Side-chain substitutions in a minibinder against SarZ

A helical tyrosine, with a proline one turn away and charged residues around it, marked the binding site on SarZ, an HTH-type transcriptional regulator from Bacillota. A 94-residue minibinder covered this patch with its strands and loops. All structures and outcomes described here were predictions, and none came from experiment.

Target sequence: MSEREWEYPYDLFIKSMAQKIRNINDKKLKEYNLSSSQASLLELLERGIRNDEEITRKVMEKVLKLKGPSITNLINGLKSKDYIIRSTGVNDARTFQIEITPKGYQLVREMEEVFEETEQQMLKGMTEEEKKTFLDLLIRAYKNLGGD

Starting binder: MKYGNLTLYIKIKDEKAKKELEKFLKENSNAKTAKELADKLVEFVKSLGLEIETVRGFKDRFSYKVKLKSGKWIAIIIFQTKKGRIIVVVSDLN

Backbone model:
Amino acid sequence: MSEREWEYPYDLFIKSMAQKIRNINDKKLKEYNLSSSQASLLELLERGIRNDEEITRKVMEKVLKLKGPSITNLINGLKSKDYIIRSTGVNDARTFQIEITPKGYQLVREMEEVFEETEQQMLKGMTEEEKKTFLDLLIRAYKNLGGD
Amino acid sequence: MKYGNLTLYIKIKDEKAKKELEKFLKENSNAKTAKELADKLVEFVKSLGLEIETVRGFKDRFSYKVKLKSGKWIAIIIFQTKKGRIIVVVSDLN
Repeated sequence: MSEREWEYPYDLFIKSMAQKIRNINDKKLKEYNLSSSQASLLELLERGIRNDEEITRKVMEKVLKLKGPSITNLINGLKSKDYIIRSTGVNDARTFQIEITPKGYQLVREMEEVFEETEQQMLKGMTEEEKKTFLDLLIRAYKNLGGD
Repeated sequence: MKYGNLTLYIKIKDEKAKKELEKFLKENSNAKTAKELADKLVEFVKSLGLEIETVRGFKDRFSYKVKLKSGKWIAIIIFQTKKGRIIVVVSDLN
């Protein structure tokens, strides 16, 4: 018994890694004064524009798992910081028409750099083949637990 | 505002710069890629004697900071969507 094996090593490391990733990202993003939910909403909006997909209030609620008032608060917060604006037009009453400002696009890019940097830190020293295998196995485990 | 394949969002206080940027973008609205348009924009800004700084951009997104003659900075982002539309966004930096 000179060495102790971890009793549930996969559970231990997955939970620990998730927490460490979150803490590293939060520390790096702290200088932007951005909440996790605000970051997620801005990312969703940018992805929709880049994919030529309309992001409605209903989509925001579904993806972010938040109710209408919370979505409104996130939108107002982003708007007050000049990360987004509402588009003008006669048909605004039917749907949100939200545009991302250049300041907002720059923030999305900086957030992506933070997330990418953290991911590269986690994957440091792995070959491209090892990274692919790791991802494939993570996805399989995720699906075994009911992920979709 | 659209010109050919370009969708423009230009919100800056400097009306002269806004008009010059709109004119440039209209004249180059036949650009086929965001990179082509971005390269031409850099040349245009330099031809005006203005300072332009490339902001490190994510894939397929070209980002710049331009110092206007007034001394104020603006941000310019050019990218191409999945369907091939070119989006140009210009705003004041604070």

At the start, binder Ile77, Phe79 and Val89 lay against that tyrosine, target Tyr105, while binder residues 81 to 85 gathered around target Asp52. Each mutant was built from, and compared with, the best binder so far, called the incumbent.

The first mutant, Tyr9→Leu, replaced a strand residue that only grazed target Ile85, Glu99, Ile100 and Pro102. As a result, much predicted affinity was gained, and the mutant became the incumbent. Leucine settled against target Tyr105, and binder Arg56 gained a salt bridge to target Glu116. The smaller aliphatic side chain probably fitted this hydrophobic patch better.

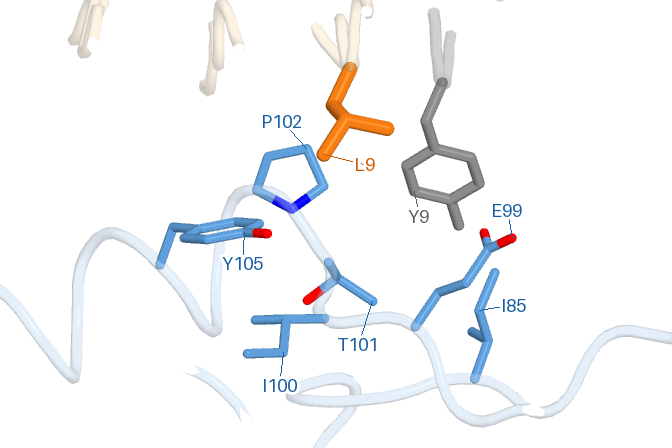
Tyr9→Leu, with the old side chain gray, the new one orange, and target residues including Pro102 and Tyr105 blue. In every panel, a dashed line is a polar contact in that particular model; the text goes by what most predictions agree on, which may be fewer bonds.

Val90→Tyr changed a strand residue in marginal contact with target Pro102. Once it was introduced, the modelled binder became neither tighter nor weaker, and the incumbent stayed. Tyrosine was just as peripheral, which likely explained the indifference.

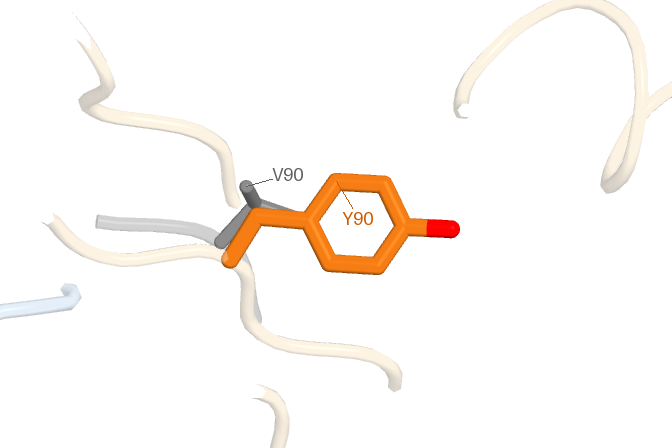
Val90→Tyr, with no target residue near enough to draw.

Thr81→Tyr removed a residue that rested on target Arg50 and hydrogen-bonded to target Asp52. Adding it was predicted to make binding far weaker, and it was dropped. No reliable binding position emerged; a ring may have been too large for the place where threonine's short polar side chain fitted.

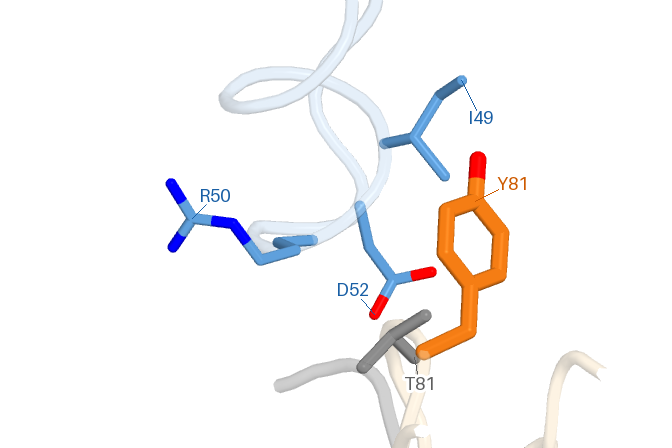
Thr81→Tyr overlaid on the earlier pose, with target Ile49, Arg50 and Asp52.

Val89→Trp enlarged a strand residue seated on target Pro102 and Tyr105. As a result, much computed affinity was lost, so valine remained. The complex could not be placed with confidence, plausibly because the indole held the two surfaces apart.

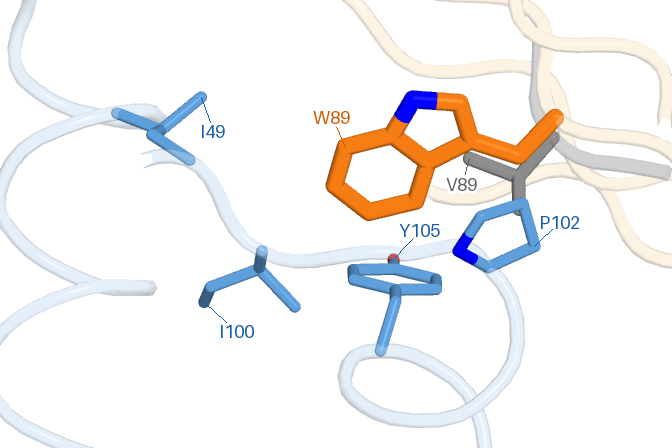
Val89→Trp beside target Ile49, Ile100, Pro102 and Tyr105.

Arg56→Lys came with Ser91→Tyr. The loop arginine had a backbone hydrogen bond to target Arg109 and a salt bridge to target Glu116, while the serine touched target Pro102. With both introduced, the binder became tighter in the prediction and took over as incumbent. Tyr91 lay against target Gln106, although Lys56 kept only faint contacts and binder Phe58 slipped off target Glu112. The new ring may have outweighed those losses, but neither substitution was tested alone.

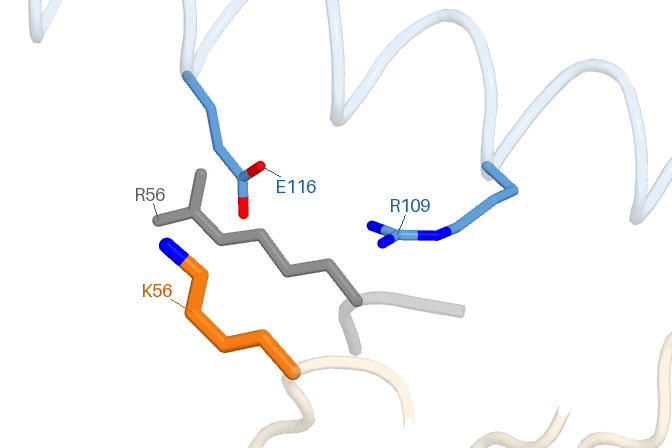
Arg56→Lys beside target Arg109 and Glu116.

Phe58→Tyr and Tyr91→Phe altered a loop ring that skimmed target Glu112 and Glu116 and the strand ring on target Gln106. Together they were expected to weaken binding and were not kept. Phe91 still met target Gln106 and Tyr58 stayed marginal, so the contacts left the decline unexplained.

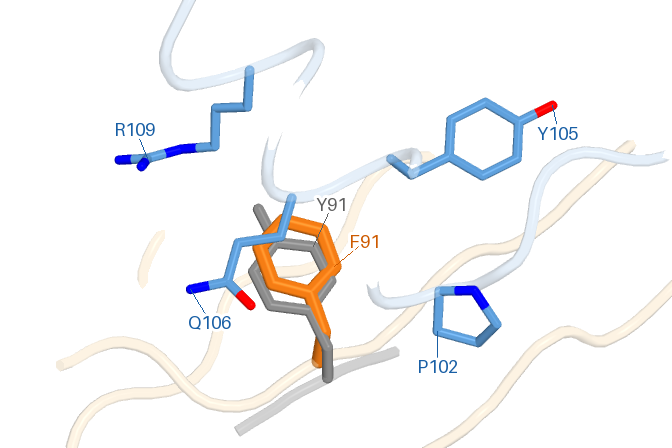
Tyr91→Phe beside target Pro102, Tyr105, Gln106 and Arg109.

Phe79→Arg was paired with Lys83→Ser. The phenylalanine had nestled among target Ile49, Arg50 and Tyr105, and the lysine had a backbone hydrogen bond to target Asp52. Predicted affinity fell steeply as a result, and the incumbent stood. No dependable pose was found. A positive charge in a largely hydrophobic spot beside target Arg50 was a plausible cause, though the serine could have contributed.

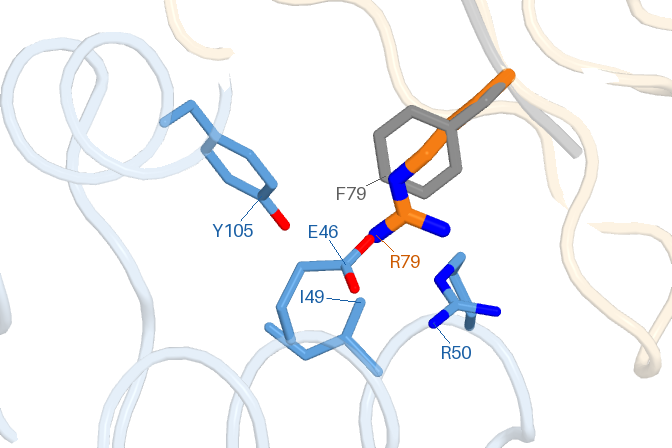
Phe79→Arg overlaid on the earlier pose, with target Glu46, Ile49, Arg50 and Tyr105.

Val55→Leu and Gly84→Ile replaced residues that brushed target Arg109 and Asp52, respectively. Once they were in, the modelled binder became weaker and was set aside. Leu55 leaned on target Arg109, whereas Ile84 made no lasting contact. Losing a flexible glycine at the start of a strand may have strained the backbone.

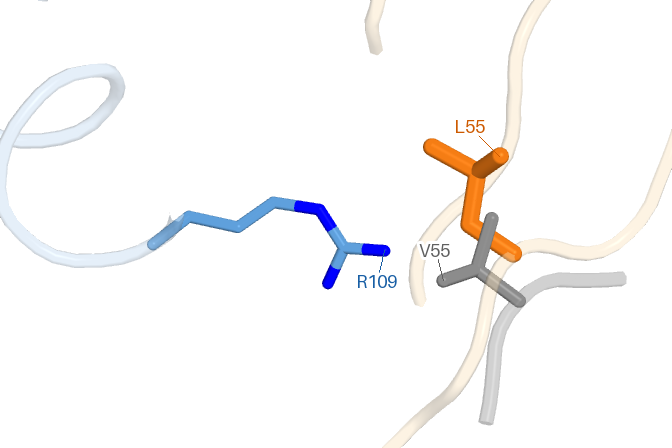
Val55→Leu beside target Arg109.

Ile87→Val and Tyr91→Arg changed a residue just within reach of target Ile49 and the ring on target Gln106. Adding them was predicted to weaken binding greatly, and both were discarded. The binder's placement became uncertain, perhaps because ring packing gave way to a positive charge near target Lys103 and Arg109, though the valine's share was unknown.

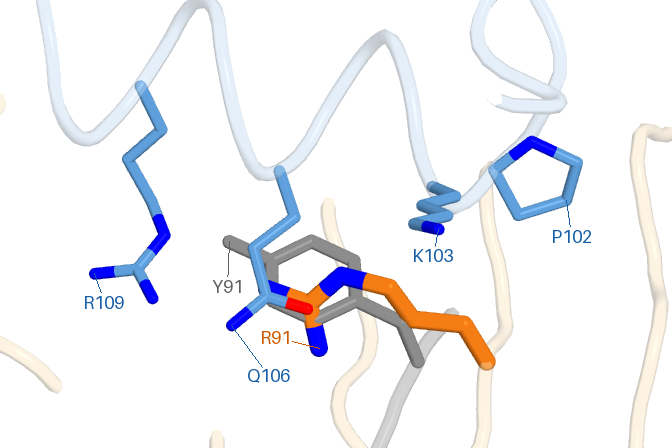
Tyr91→Arg beside target Pro102, Lys103, Gln106 and Arg109.

Leu9→Tyr restored the starting residue where leucine sat on target Pro102 and Tyr105. As a result, a great deal of computed affinity was lost, and leucine stayed. Tyrosine reached the same partners, suggesting that quality of fit mattered more than contact alone.

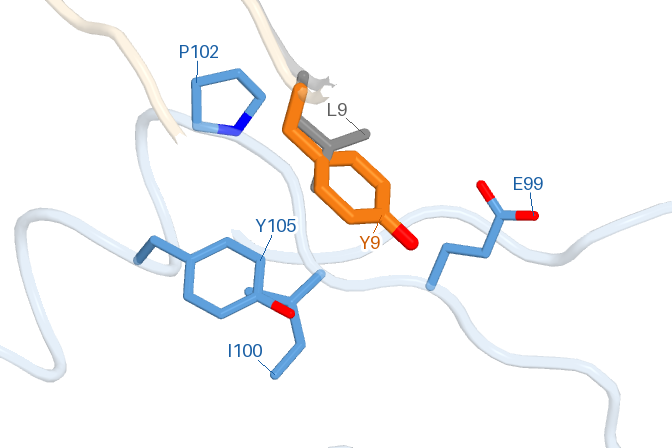
Leu9→Tyr beside target Glu99, Ile100, Pro102 and Tyr105.

Lys56→Arg and Phe58→Lys altered loop residues lightly touching target Arg109 and Glu112, respectively, as well as target Glu116. With these introduced, the binder was predicted to be about as tight as the incumbent, which remained. Both new side chains stayed at the fringe, probably explaining the tolerance, and binder Arg61 came near the like-charged target Arg109.

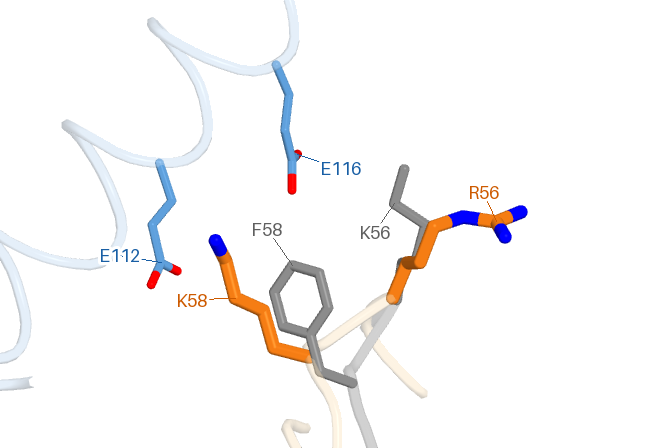
Lys56→Arg and Phe58→Lys beside target Glu112 and Glu116.

Lys82→Trp was combined with Val90→Phe. The loop lysine had made backbone hydrogen bonds to target Arg50 and Asp52 and rested on target Asn51; the valine scarcely met target Pro102. The pair was expected to make binding far weaker and was rejected. No trustworthy complex formed in the model. Since position 90 had tolerated tyrosine, tryptophan disturbing the loop was the likelier cause.

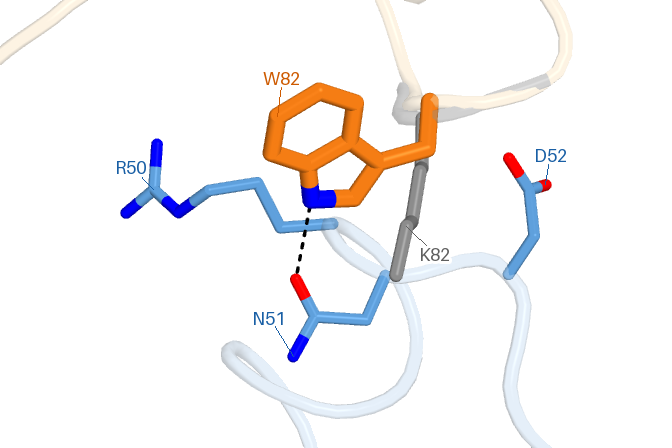
Lys82→Trp beside target Arg50, Asn51 and Asp52.

Arg61→Val and Phe79→Tyr replaced a loop arginine salt-bridged to target Glu46 and Glu112 and the ring against target Ile49, Arg50 and Tyr105. The result was a large loss of predicted affinity, and neither was retained. The pose was unresolved. Lost charge pairing, a buried hydroxyl or both could have been responsible.

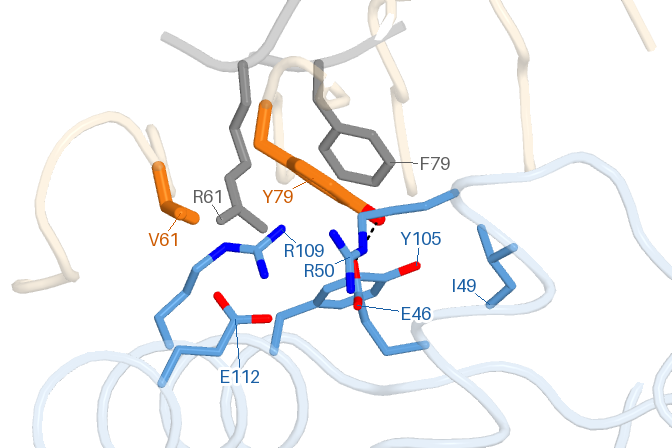
Phe79→Tyr and Arg61→Val among target residues including Glu46, Ile49, Tyr105 and Glu112.

Leu9→Met exchanged the leucine on target Pro102 and Tyr105 for an unbranched side chain. Once it was introduced, the modelled binder became weaker, so leucine was kept. Methionine held both contacts and added target Thr101, but its flexibility may have cost more than the extra reach returned.

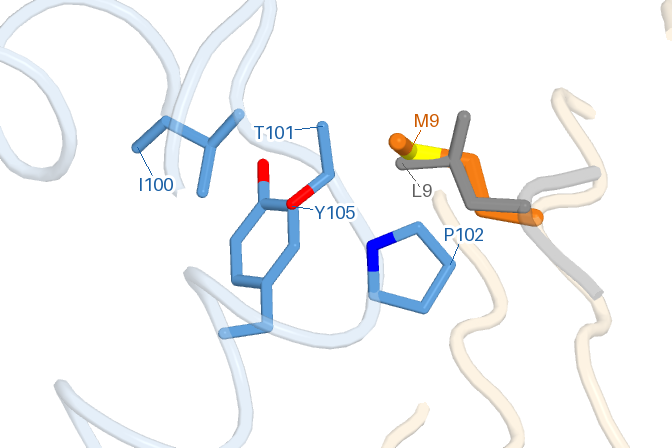
Leu9→Met beside target Ile100, Thr101, Pro102 and Tyr105.

Lys11→Val and Lys82→Gln replaced a strand lysine that paired with target Asp82 and touched target Pro102, and the loop lysine along target Arg50, Asn51 and Asp52. Adding them was predicted to make binding much weaker, and the incumbent held. Val11 kept the proline contact but lost the salt bridge, while Gln82 preserved the backbone bonds and added a hydrogen bond to target Asn51. Removing both positive charges near target aspartates may have hurt, but their effects were not separated.

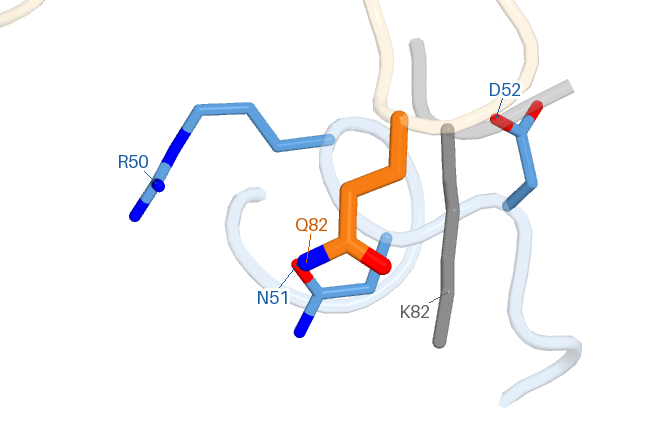
Lys82→Gln beside target Arg50, Asn51 and Asp52.

Leu8→Phe and Ser63→Asp changed strand residues that had no persistent contact with the target. As a result, computed affinity was gained, and this mutant became the incumbent. Asp63 formed a salt bridge with target Arg109, while Phe8 stayed out of contact. Binder Lys56 also closed onto target Glu116, and binder Phe58 onto target Arg109 and Glu112. The new charge pair was a likely contributor, though Phe8 might have helped through the fold.

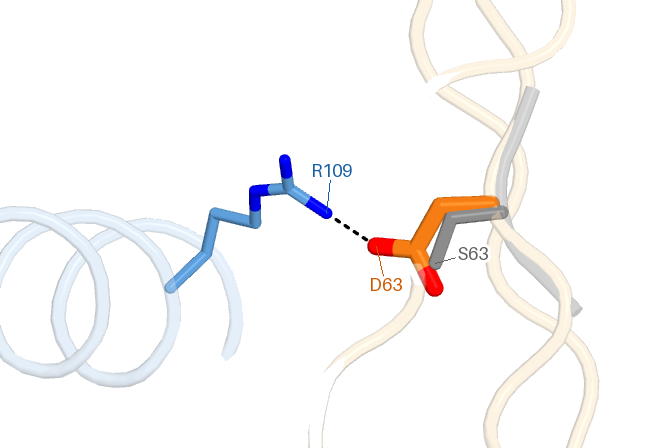
Ser63→Asp beside target Arg109.

Lys11→Met and Lys59→His replaced the lysine paired with target Asp82 and a loop lysine bridging target Glu46 and Glu112. With both in place, the binder became neither tighter nor weaker in the prediction, and the incumbent was unchanged. Met11 touched target Pro102, His59 lay on target Arg50, and binder Leu9 left target Tyr105. Binder Arg61 picked up target Glu46, perhaps partly offsetting the lost salt bridges.

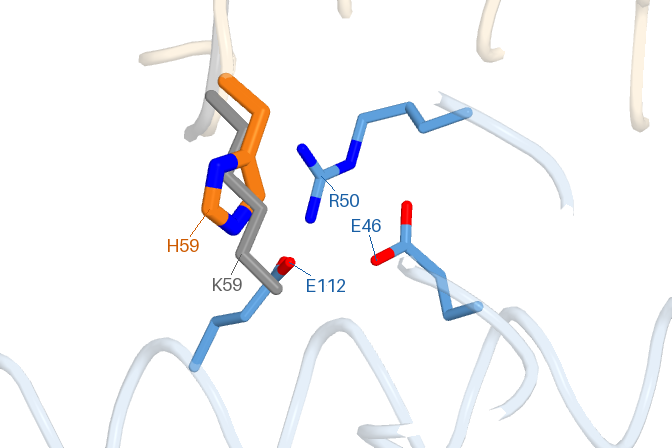
Lys59→His beside target Glu46, Arg50 and Glu112.

The best design overall carried Leu8→Phe, Tyr9→Leu, Arg56→Lys, Ser63→Asp and Ser91→Tyr. It had a confidently modelled interface and was predicted to bind far better than the start.

Final binder: MKYGNLTFLIKIKDEKAKKELEKFLKENSNAKTAKELADKLVEFVKSLGLEIETVKGFKDRFDYKVKLKSGKWIAIIIFQTKKGRIIVVVYDLN

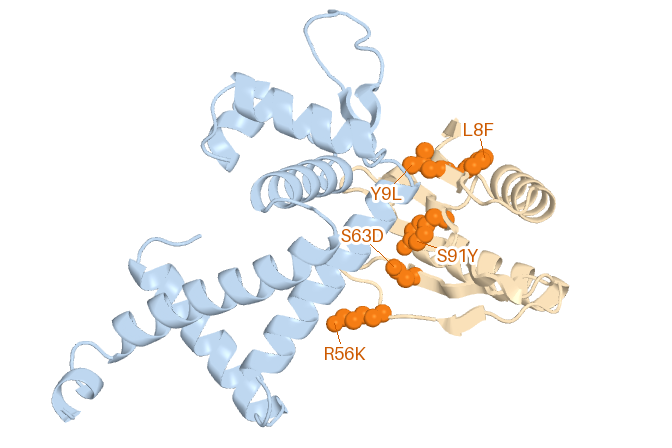
The final complex, with the target pale blue, the binder pale orange and side chains differing from the start as orange spheres.

The predictions favored closely fitted hydrophobic side chains over target Ile49, Pro102 and Tyr105: leucine at binder position 9, ahead of methionine or tyrosine, along with Phe79 and Val89. Beside that core, they favored designs with binder Tyr91 on target Gln106, and with the small polar Thr81, the Lys82–Lys83 backbone and Arg85 holding target residues 50 to 52. At the rim, the preferred design matched charges, setting binder Asp63 against target Arg109 and basic residues at binder positions 11, 59 and 61 against target Asp82, Glu46 and Glu112, although not every bridge appeared essential. Binder positions 56, 58 and 90 allowed some variation. The predictions argued directly against large rings at binder positions 9, 81 and 89. Less certainly, since the evidence came from paired substitutions, they disfavored polarity at 79, bulk at 82 or 84, arginine at 91 and loss of the charge at 61.